Biochemist: A phenylalanine sits in a loop near the end of our target, a phage tail collar domain-containing protein, and a 67-residue minibinder is modelled against it.

The target is: MDPFIGQIQPFGFNFAPRGWAKCDGQLIAISSNSALFSLLGTTFGGDGRTSFGLPDLRGRSIVHIGHGPGLSSINWGERGGTEQLYVTPANMPSHSHALVNGVANVDVYTTNNNNPTQESDNGTNTLGTSGSMPDIYRENPTTADKLGGVNISGATTATGGNIPIQSRNPFLGINVCIAEFGIFPSRS

The starting binder is: GLEEIKEKFKGMSYEEIAEEGKKYLGGFEFAKMAVENAYRFLKKNEVKDLLVKVVVDVIEIYRKQNS

Backbone model:
């Protein structure tokens, strides 16, 4: 049975039979395939003056065109999708990390050689006295006898390799061709 | 034959070629749609000689298919 002009068909063999072309996205002359052009136009490429394009199915899955309920619309000749996905800050799940067993050590240095000042001056002074120091230490502290107000700042170290995720399912490559010649399709 | 039709069409406008070409296709609606599609693409791209060729080729295919 003669094919319809523009019929797309898989074949088990590795060549395009006479009257068919592989769907390799090639440009062909309008003058040599005028009937096919009259059905496809420049939907798959070409300048529409001397040439037009065939579908390019190399490495692509076929998806029915239109708008299915709850799905995005697919236009005739549209290409989409990616072979890889990247995790970015925009699509990463929100998360946080607790600081486990964090410790802040506070070293309090004293001196008795310099006159006291009223306020901290960017790390150039410390606690101290001008001679004998008042008794500010107590023996036998309890776990409730702690200084407050310690702030810890900083960041955890980075991890992760920014490796893309492959997005293609297992596949089997089959030769897919389009009929260059044949009969015109008719509406029933 | 077809060469006479081709020469006749070369003297016509894009619209005339499309409309006159459709008259050769009887009630074969998809062939007429193909002529209309070719007209739109080739008028837009200003390639009238190609339109003549495309229309004549469609007529030839229609005649072979219905002979």
């Amino acid at each position: 049975m003669d094919p319809f002009i523009g019929q797309i068909q898989p074949f088990g063999f590795n060549f395009a039979p006479r009257g068919w072309a592989k769907c390799d996205g090639q440009l062909i002359a309008i003058s040599s395939n005028s009937a096919l052009f009259s059905l496809l136009g420049t939907t798959f490429g070409g300048d529409g003056r001397t040439s037009f394009g065939l579908p390019d199915l190399r490495g692509r899955s076929i998806v029915h065109i239109g708008h299915g309920p709850g799905l995005s619309s697919i236009n005739w000749g549209e290409r989409g999708g990616t072979e890889q996905l990247y995790v970015t800050p925009a699509n990463m799940p929100s998360h946080s990390h607790a600081l486990v067993n964090g410790v802040a050590n506070v070293d309090v240095y004293t001196t008795n050689n310099n006159n006291p000042t009223q306020e901290s001056d960017n790390g150039t002074n410390t606690l101290g006295t001008s001679g004998s120091m008042p008794d500010i230490y107590r023996e036998n502290p309890t776990t409730a006898d702690k200084l407050g107000g310690v702030n810890i700042s900083g960041a955890t170290t980075a991890t992760g390799g920014n490796i893309p995720i492959q997005s293609r399912n297992p596949f089997l490559g089959i030769n897919v061709c389009i009929a260059e010649f044949g009969i015109f399709p008719s509406r029933s | 034959g077809l060469e006479e039709i081709k020469e006749k069409f070369k003297g016509m406008s894009y619209e005339e070629i499309a409309e006159e070409g459709k008259k050769y296709l009887g009630g074969f609606e998809f062939a007429k749609m193909a002529v209309e599609n070719a007209y739109r693409f080739l008028k837009k791209n200003e390639v009238k000689d190609l339109l003549v060729k495309v229309v004549v080729d469609v007529i030839e295919i229609y005649r072979k298919q219905n002979s």

How are substitutions judged?

Structural biologist: Each design is compared with the reference, the best binder so far. Every structure and every effect on binding here is a computed prediction, with nothing measured.

Biochemist: What does p.Phe28Asn do, in a binder loop?

Structural biologist: It is expected to help greatly, and this design becomes the reference. The ring lies against target Phe184 and Ser186, whereas asparagine hydrogen-bonds to the backbone of target Pro185. Binder Phe41 also picks up target Leu40, while binder Ala34 leaves target Ser38. A small polar group may suit this loop better than a bulky ring.

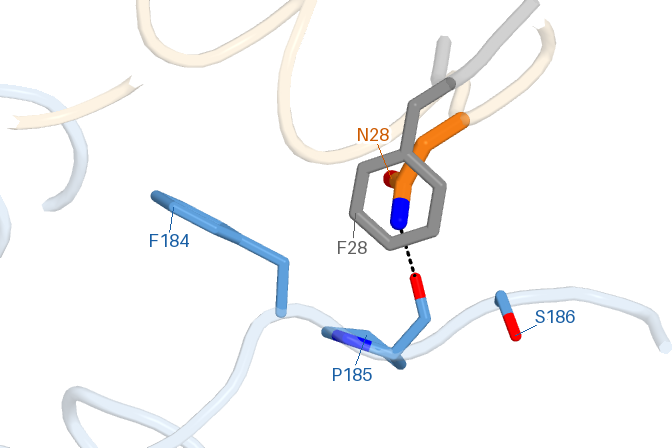
Binder p.Phe28Asn, with the old side chain gray, the new one orange, and target Phe184, Pro185 and Ser186 blue. These views use one predicted model apiece and draw its polar contacts as dashes; the discussion ignores those that don't recur across predictions.

Biochemist: And p.Glu36Gln, in helix 3?

Structural biologist: Little change is expected, so the reference stays. Neither side chain keeps a contact with the target. Binder Asn28 loses its hydrogen bond at no apparent cost, which suggests that this bond alone does not explain the earlier gain.

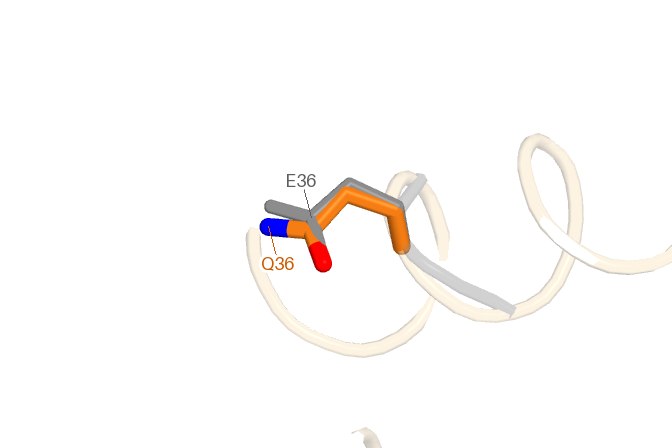
Binder p.Glu36Gln, with no target residue near enough to draw.

Biochemist: What about p.Gln65Asp, in helix 4?

Structural biologist: That is expected to hurt badly. Both residues touch target Ile183, but aspartate lacks glutamine's hydrogen bond to the backbone of target Phe184, perhaps because it is shorter and its side chain has no donor. The bond from binder Asn37 to the backbone of target Ser38 goes too.

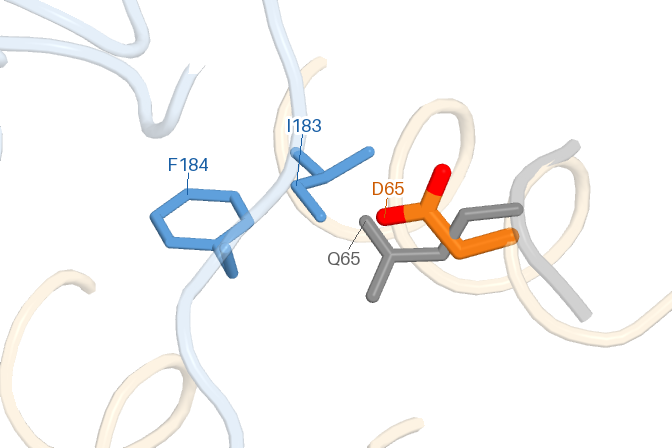
Binder p.Gln65Asp beside target Ile183 and Phe184.

Biochemist: How does p.Ala31Ile fare, in helix 3?

Structural biologist: We expect it to hurt. Either residue rests against target Phe184, so the added bulk finds no new partner. A branched side chain may crowd a spot where a methyl group is enough.

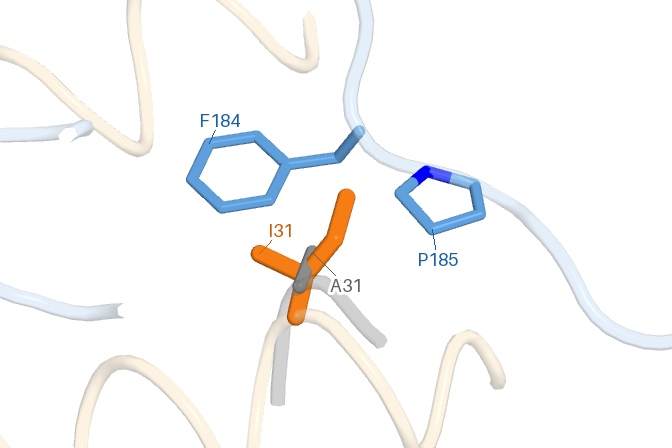
Binder p.Ala31Ile with target Phe184 and Pro185.

Biochemist: A turn further along, what about p.Ala34Tyr?

Structural biologist: It is expected to hurt severely. Alanine touches target Phe184 in the reference, but with tyrosine the binder cannot be placed reliably. I infer that the ring has too little room, though there are no trustworthy new contacts to inspect.

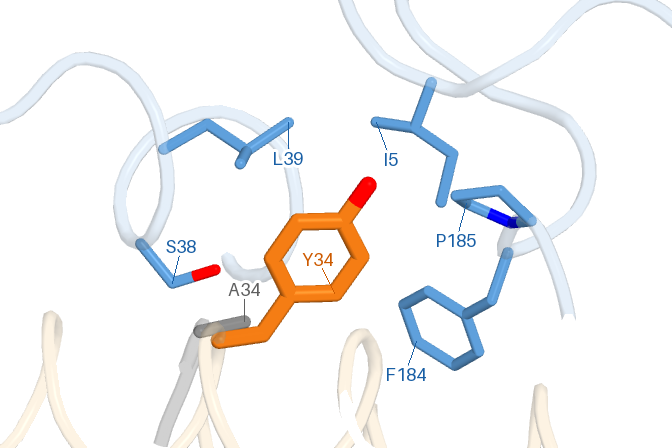
Binder p.Ala34Tyr among target Ile5, Ser38, Leu39, Phe184 and Pro185.

Biochemist: What happens with p.Ile61Glu, in helix 4?

Structural biologist: This too is expected to hurt a great deal. Isoleucine nestles against target Ile5 and Phe184, while glutamate leaves the arrangement of the complex uncertain. Burying a charge against those hydrophobic side chains is probably costly.

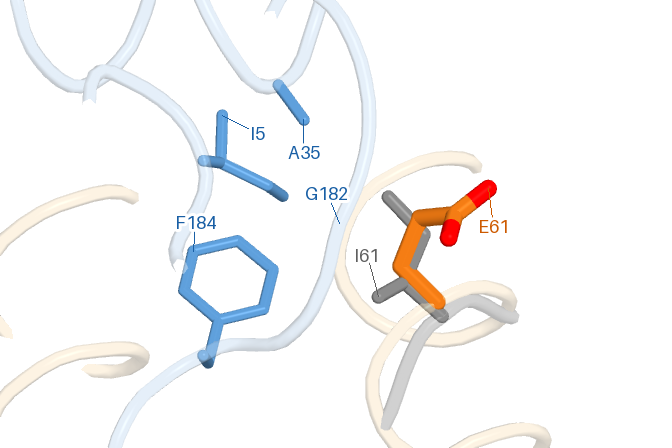
Binder p.Ile61Glu near target Ile5, Ala35, Gly182 and Phe184.

Biochemist: And p.Lys53Leu, in the same helix?

Structural biologist: Leucine is expected to hurt. It still touches target Ser31, but cannot replace lysine's hydrogen bond to that residue's backbone. The polar tip seems to be useful here.

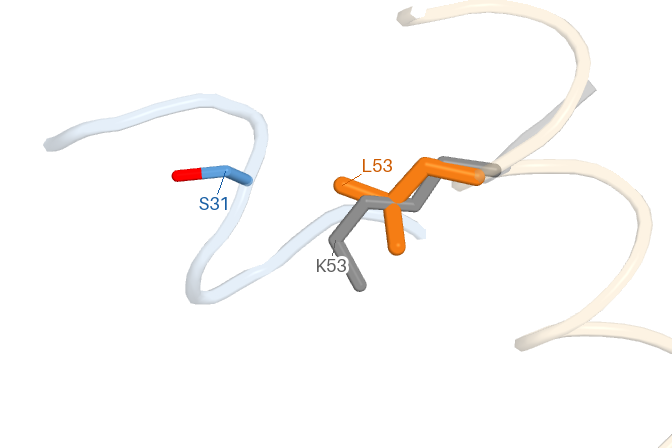
Binder p.Lys53Leu next to target Ser31.

Biochemist: Back in helix 3, what does p.Phe30Ile do?

Structural biologist: It should make little difference, and the reference stands. Isoleucine keeps the ring's contact with target Pro185 and adds target Arg187, amid gains and losses elsewhere. This position apparently does not need to be aromatic.

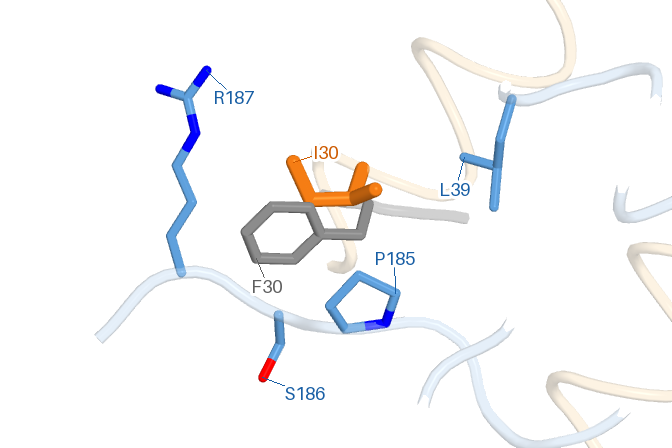
Binder p.Phe30Ile with target Leu39, Pro185, Ser186 and Arg187.

Biochemist: How about p.Leu42Met, further along that helix?

Structural biologist: That substitution is expected to hurt. Both side chains lean on target Phe37. Binder Phe41 loses target Leu40, but that also happens in the neutral designs, so the contacts leave this result unexplained.

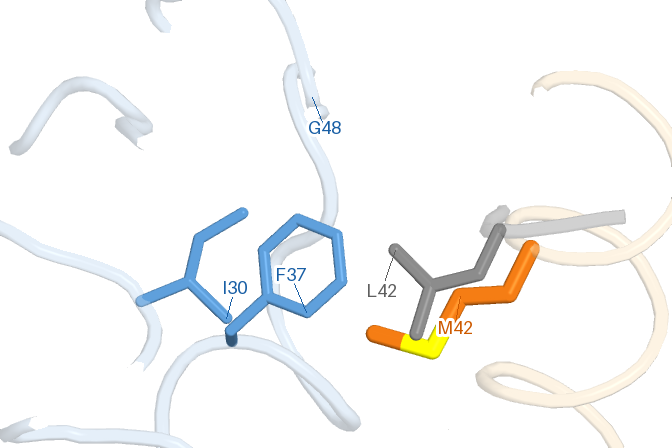
Binder p.Leu42Met near target Ile30, Phe37 and Gly48.

Biochemist: What comes of p.Asn45Glu, toward the end of helix 3?

Structural biologist: We expect it to hurt. Glutamate stays against target Gly48 and Arg49 and even forms a salt bridge with the arginine, but asparagine's hydrogen bond to the Gly48 backbone disappears. The charge pair may not repay the loss of the amide donor.

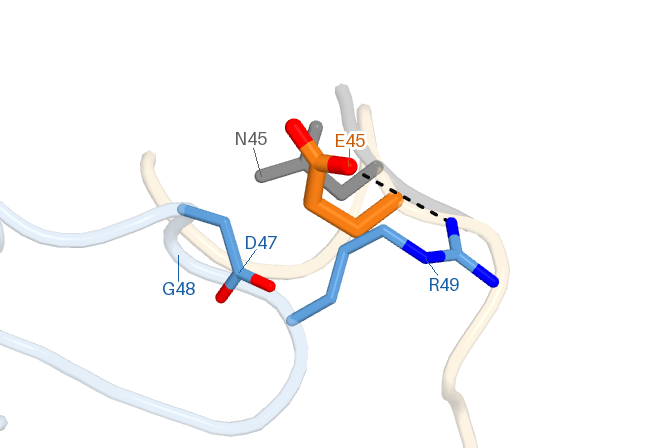
Binder p.Asn45Glu alongside target Asp47, Gly48 and Arg49.

Biochemist: And p.Val54Phe, in helix 4?

Structural biologist: It is expected to hurt sharply. Valine sits against target Ser34, and with phenylalanine no dependable binding geometry emerges. The surfaces plausibly meet too closely to admit a ring.

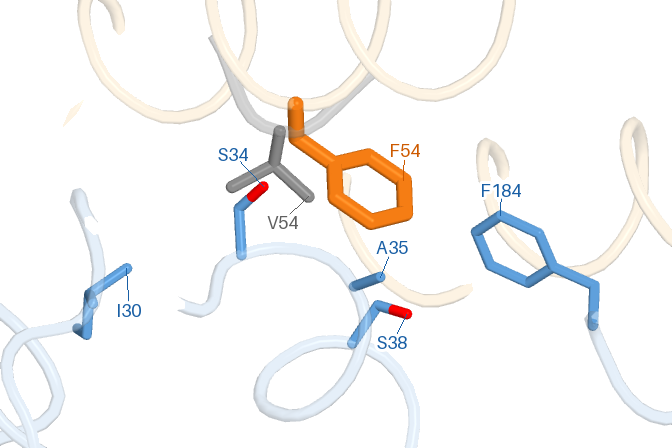
Binder p.Val54Phe among target Ile30, Ser34, Ala35, Ser38 and Phe184.

Biochemist: What about p.Asp57Ser/p.Val58Leu, also in helix 4?

Structural biologist: Together they are expected to hurt greatly. Aspartate hydrogen-bonds to target Ser34, which the new serine only grazes. Leucine keeps valine's contact with target Phe184 and adds target Ala35 and Ser38, while binder Lys53 loses its bond to target Ser31. Lost hydrogen bonds or crowding could be responsible, and the two substitutions cannot be judged separately.

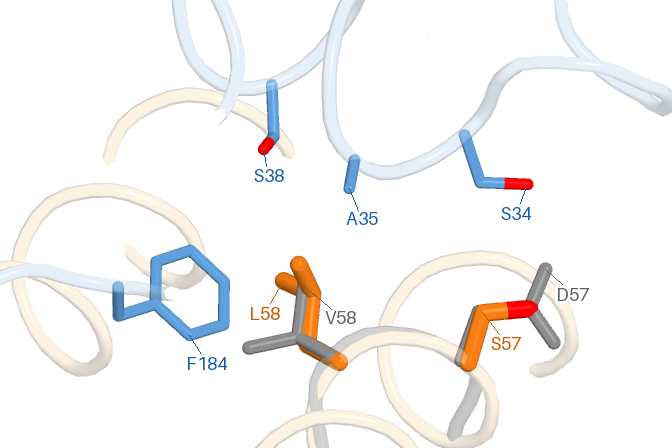
Binder p.Asp57Ser/p.Val58Leu with target Ser34, Ala35, Ser38 and Phe184.

Biochemist: How does p.Phe30Val/p.Phe41Leu do, in helix 3?

Structural biologist: The pair is expected to help, and both join p.Phe28Asn in the new reference. Valine retains target Pro185 and also reaches Ser186 and Arg187. Leucine keeps target Phe37 and Gly41 but gives up Leu40. Elsewhere, binder Ala34 replaces binder Ala38 against target Ser38, and binder Asn28 loses its hydrogen bond. Smaller side chains may let the helix settle better, though neither substitution can take the credit alone.

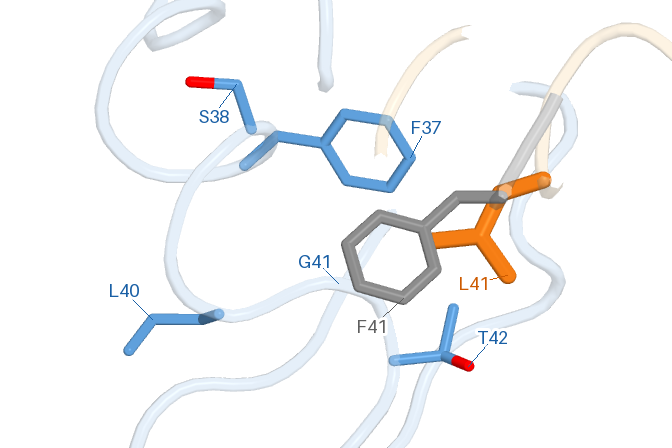
Binder p.Phe41Leu near target Phe37, Ser38, Leu40, Gly41 and Thr42.

Biochemist: What if that new leucine changes, with p.Leu41Ile?

Structural biologist: Isoleucine is expected to help, and it is carried into the reference. It holds on to target Phe37 and Gly41 and adds Gly48, while binder Ala38 regains target Ser38. Since the two side chains are isomers, the benefit probably comes from shape, with branching nearer the backbone fitting this surface better.

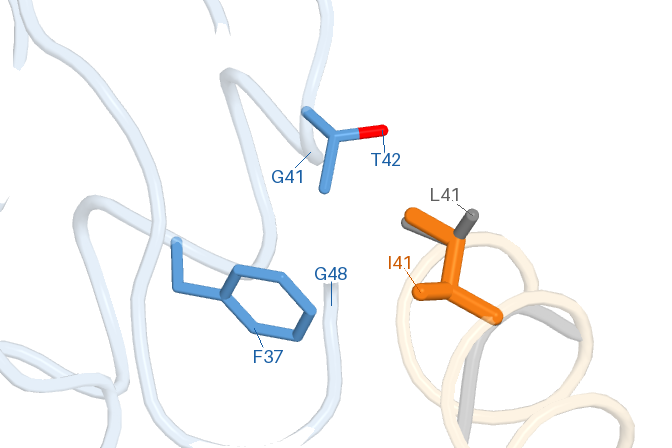
Binder p.Leu41Ile with target Phe37, Gly41, Thr42 and Gly48.

Biochemist: And p.Ile61Val, in helix 4?

Structural biologist: It is expected to be about neutral, so the reference keeps isoleucine. Valine loses target Ile5 but still meets Phe184. Set beside the glutamate design, this suggests that hydrophobic character matters more here than reach.

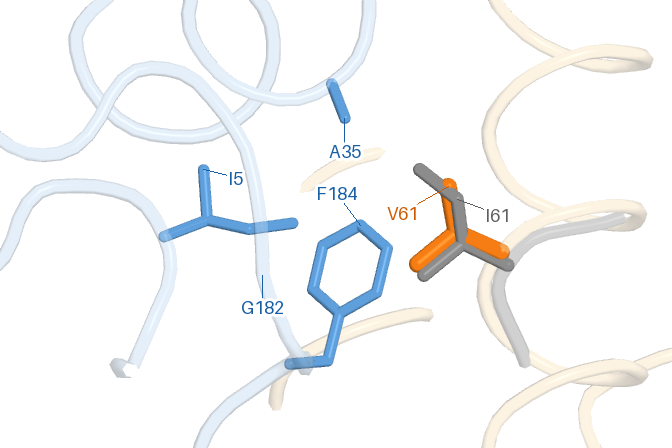
Binder p.Ile61Val beside target Ile5, Ala35, Gly182 and Phe184.

Biochemist: Which design comes out best overall?

Structural biologist: The one carrying p.Phe28Asn/p.Phe30Val/p.Phe41Ile, a combination expected to help greatly relative to the starting binder.

Its sequence is: GLEEIKEKFKGMSYEEIAEEGKKYLGGNEVAKMAVENAYRILKKNEVKDLLVKVVVDVIEIYRKQNS

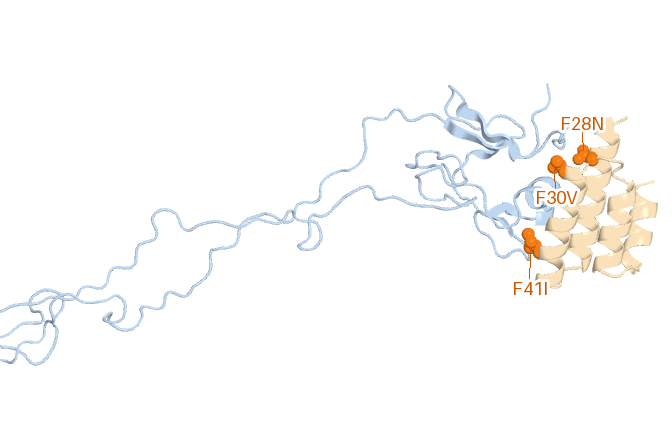
The whole final complex, with the target pale blue, the binder pale orange and the side chains that differ from the start as orange spheres.

Biochemist: So what does this target want from a binder?

Structural biologist: The predictions favor compact hydrophobic side chains around target Phe184, supplied by binder Ala31, Val58 and isoleucine or valine at 61. Binder Ala34 and Val54 stay small against the target helix bearing Ser34 and Ser38. Binder Ile41 and Leu42 cover target Phe37, binder Val30 lies along target Pro185 to Arg187, and asparagine is preferred to phenylalanine at binder position 28.

They also favor keeping the polar partners: binder Asn37, Asn45, Lys53 and Gln65 bond to the target backbone, and binder Asp57 to target Ser34. They argue against extra bulk at binder positions 31, 34 and 54, methionine at 42, a negative charge at 61, and giving up the hydrogen bonds at 45, 53 or 65, even where a salt bridge forms instead.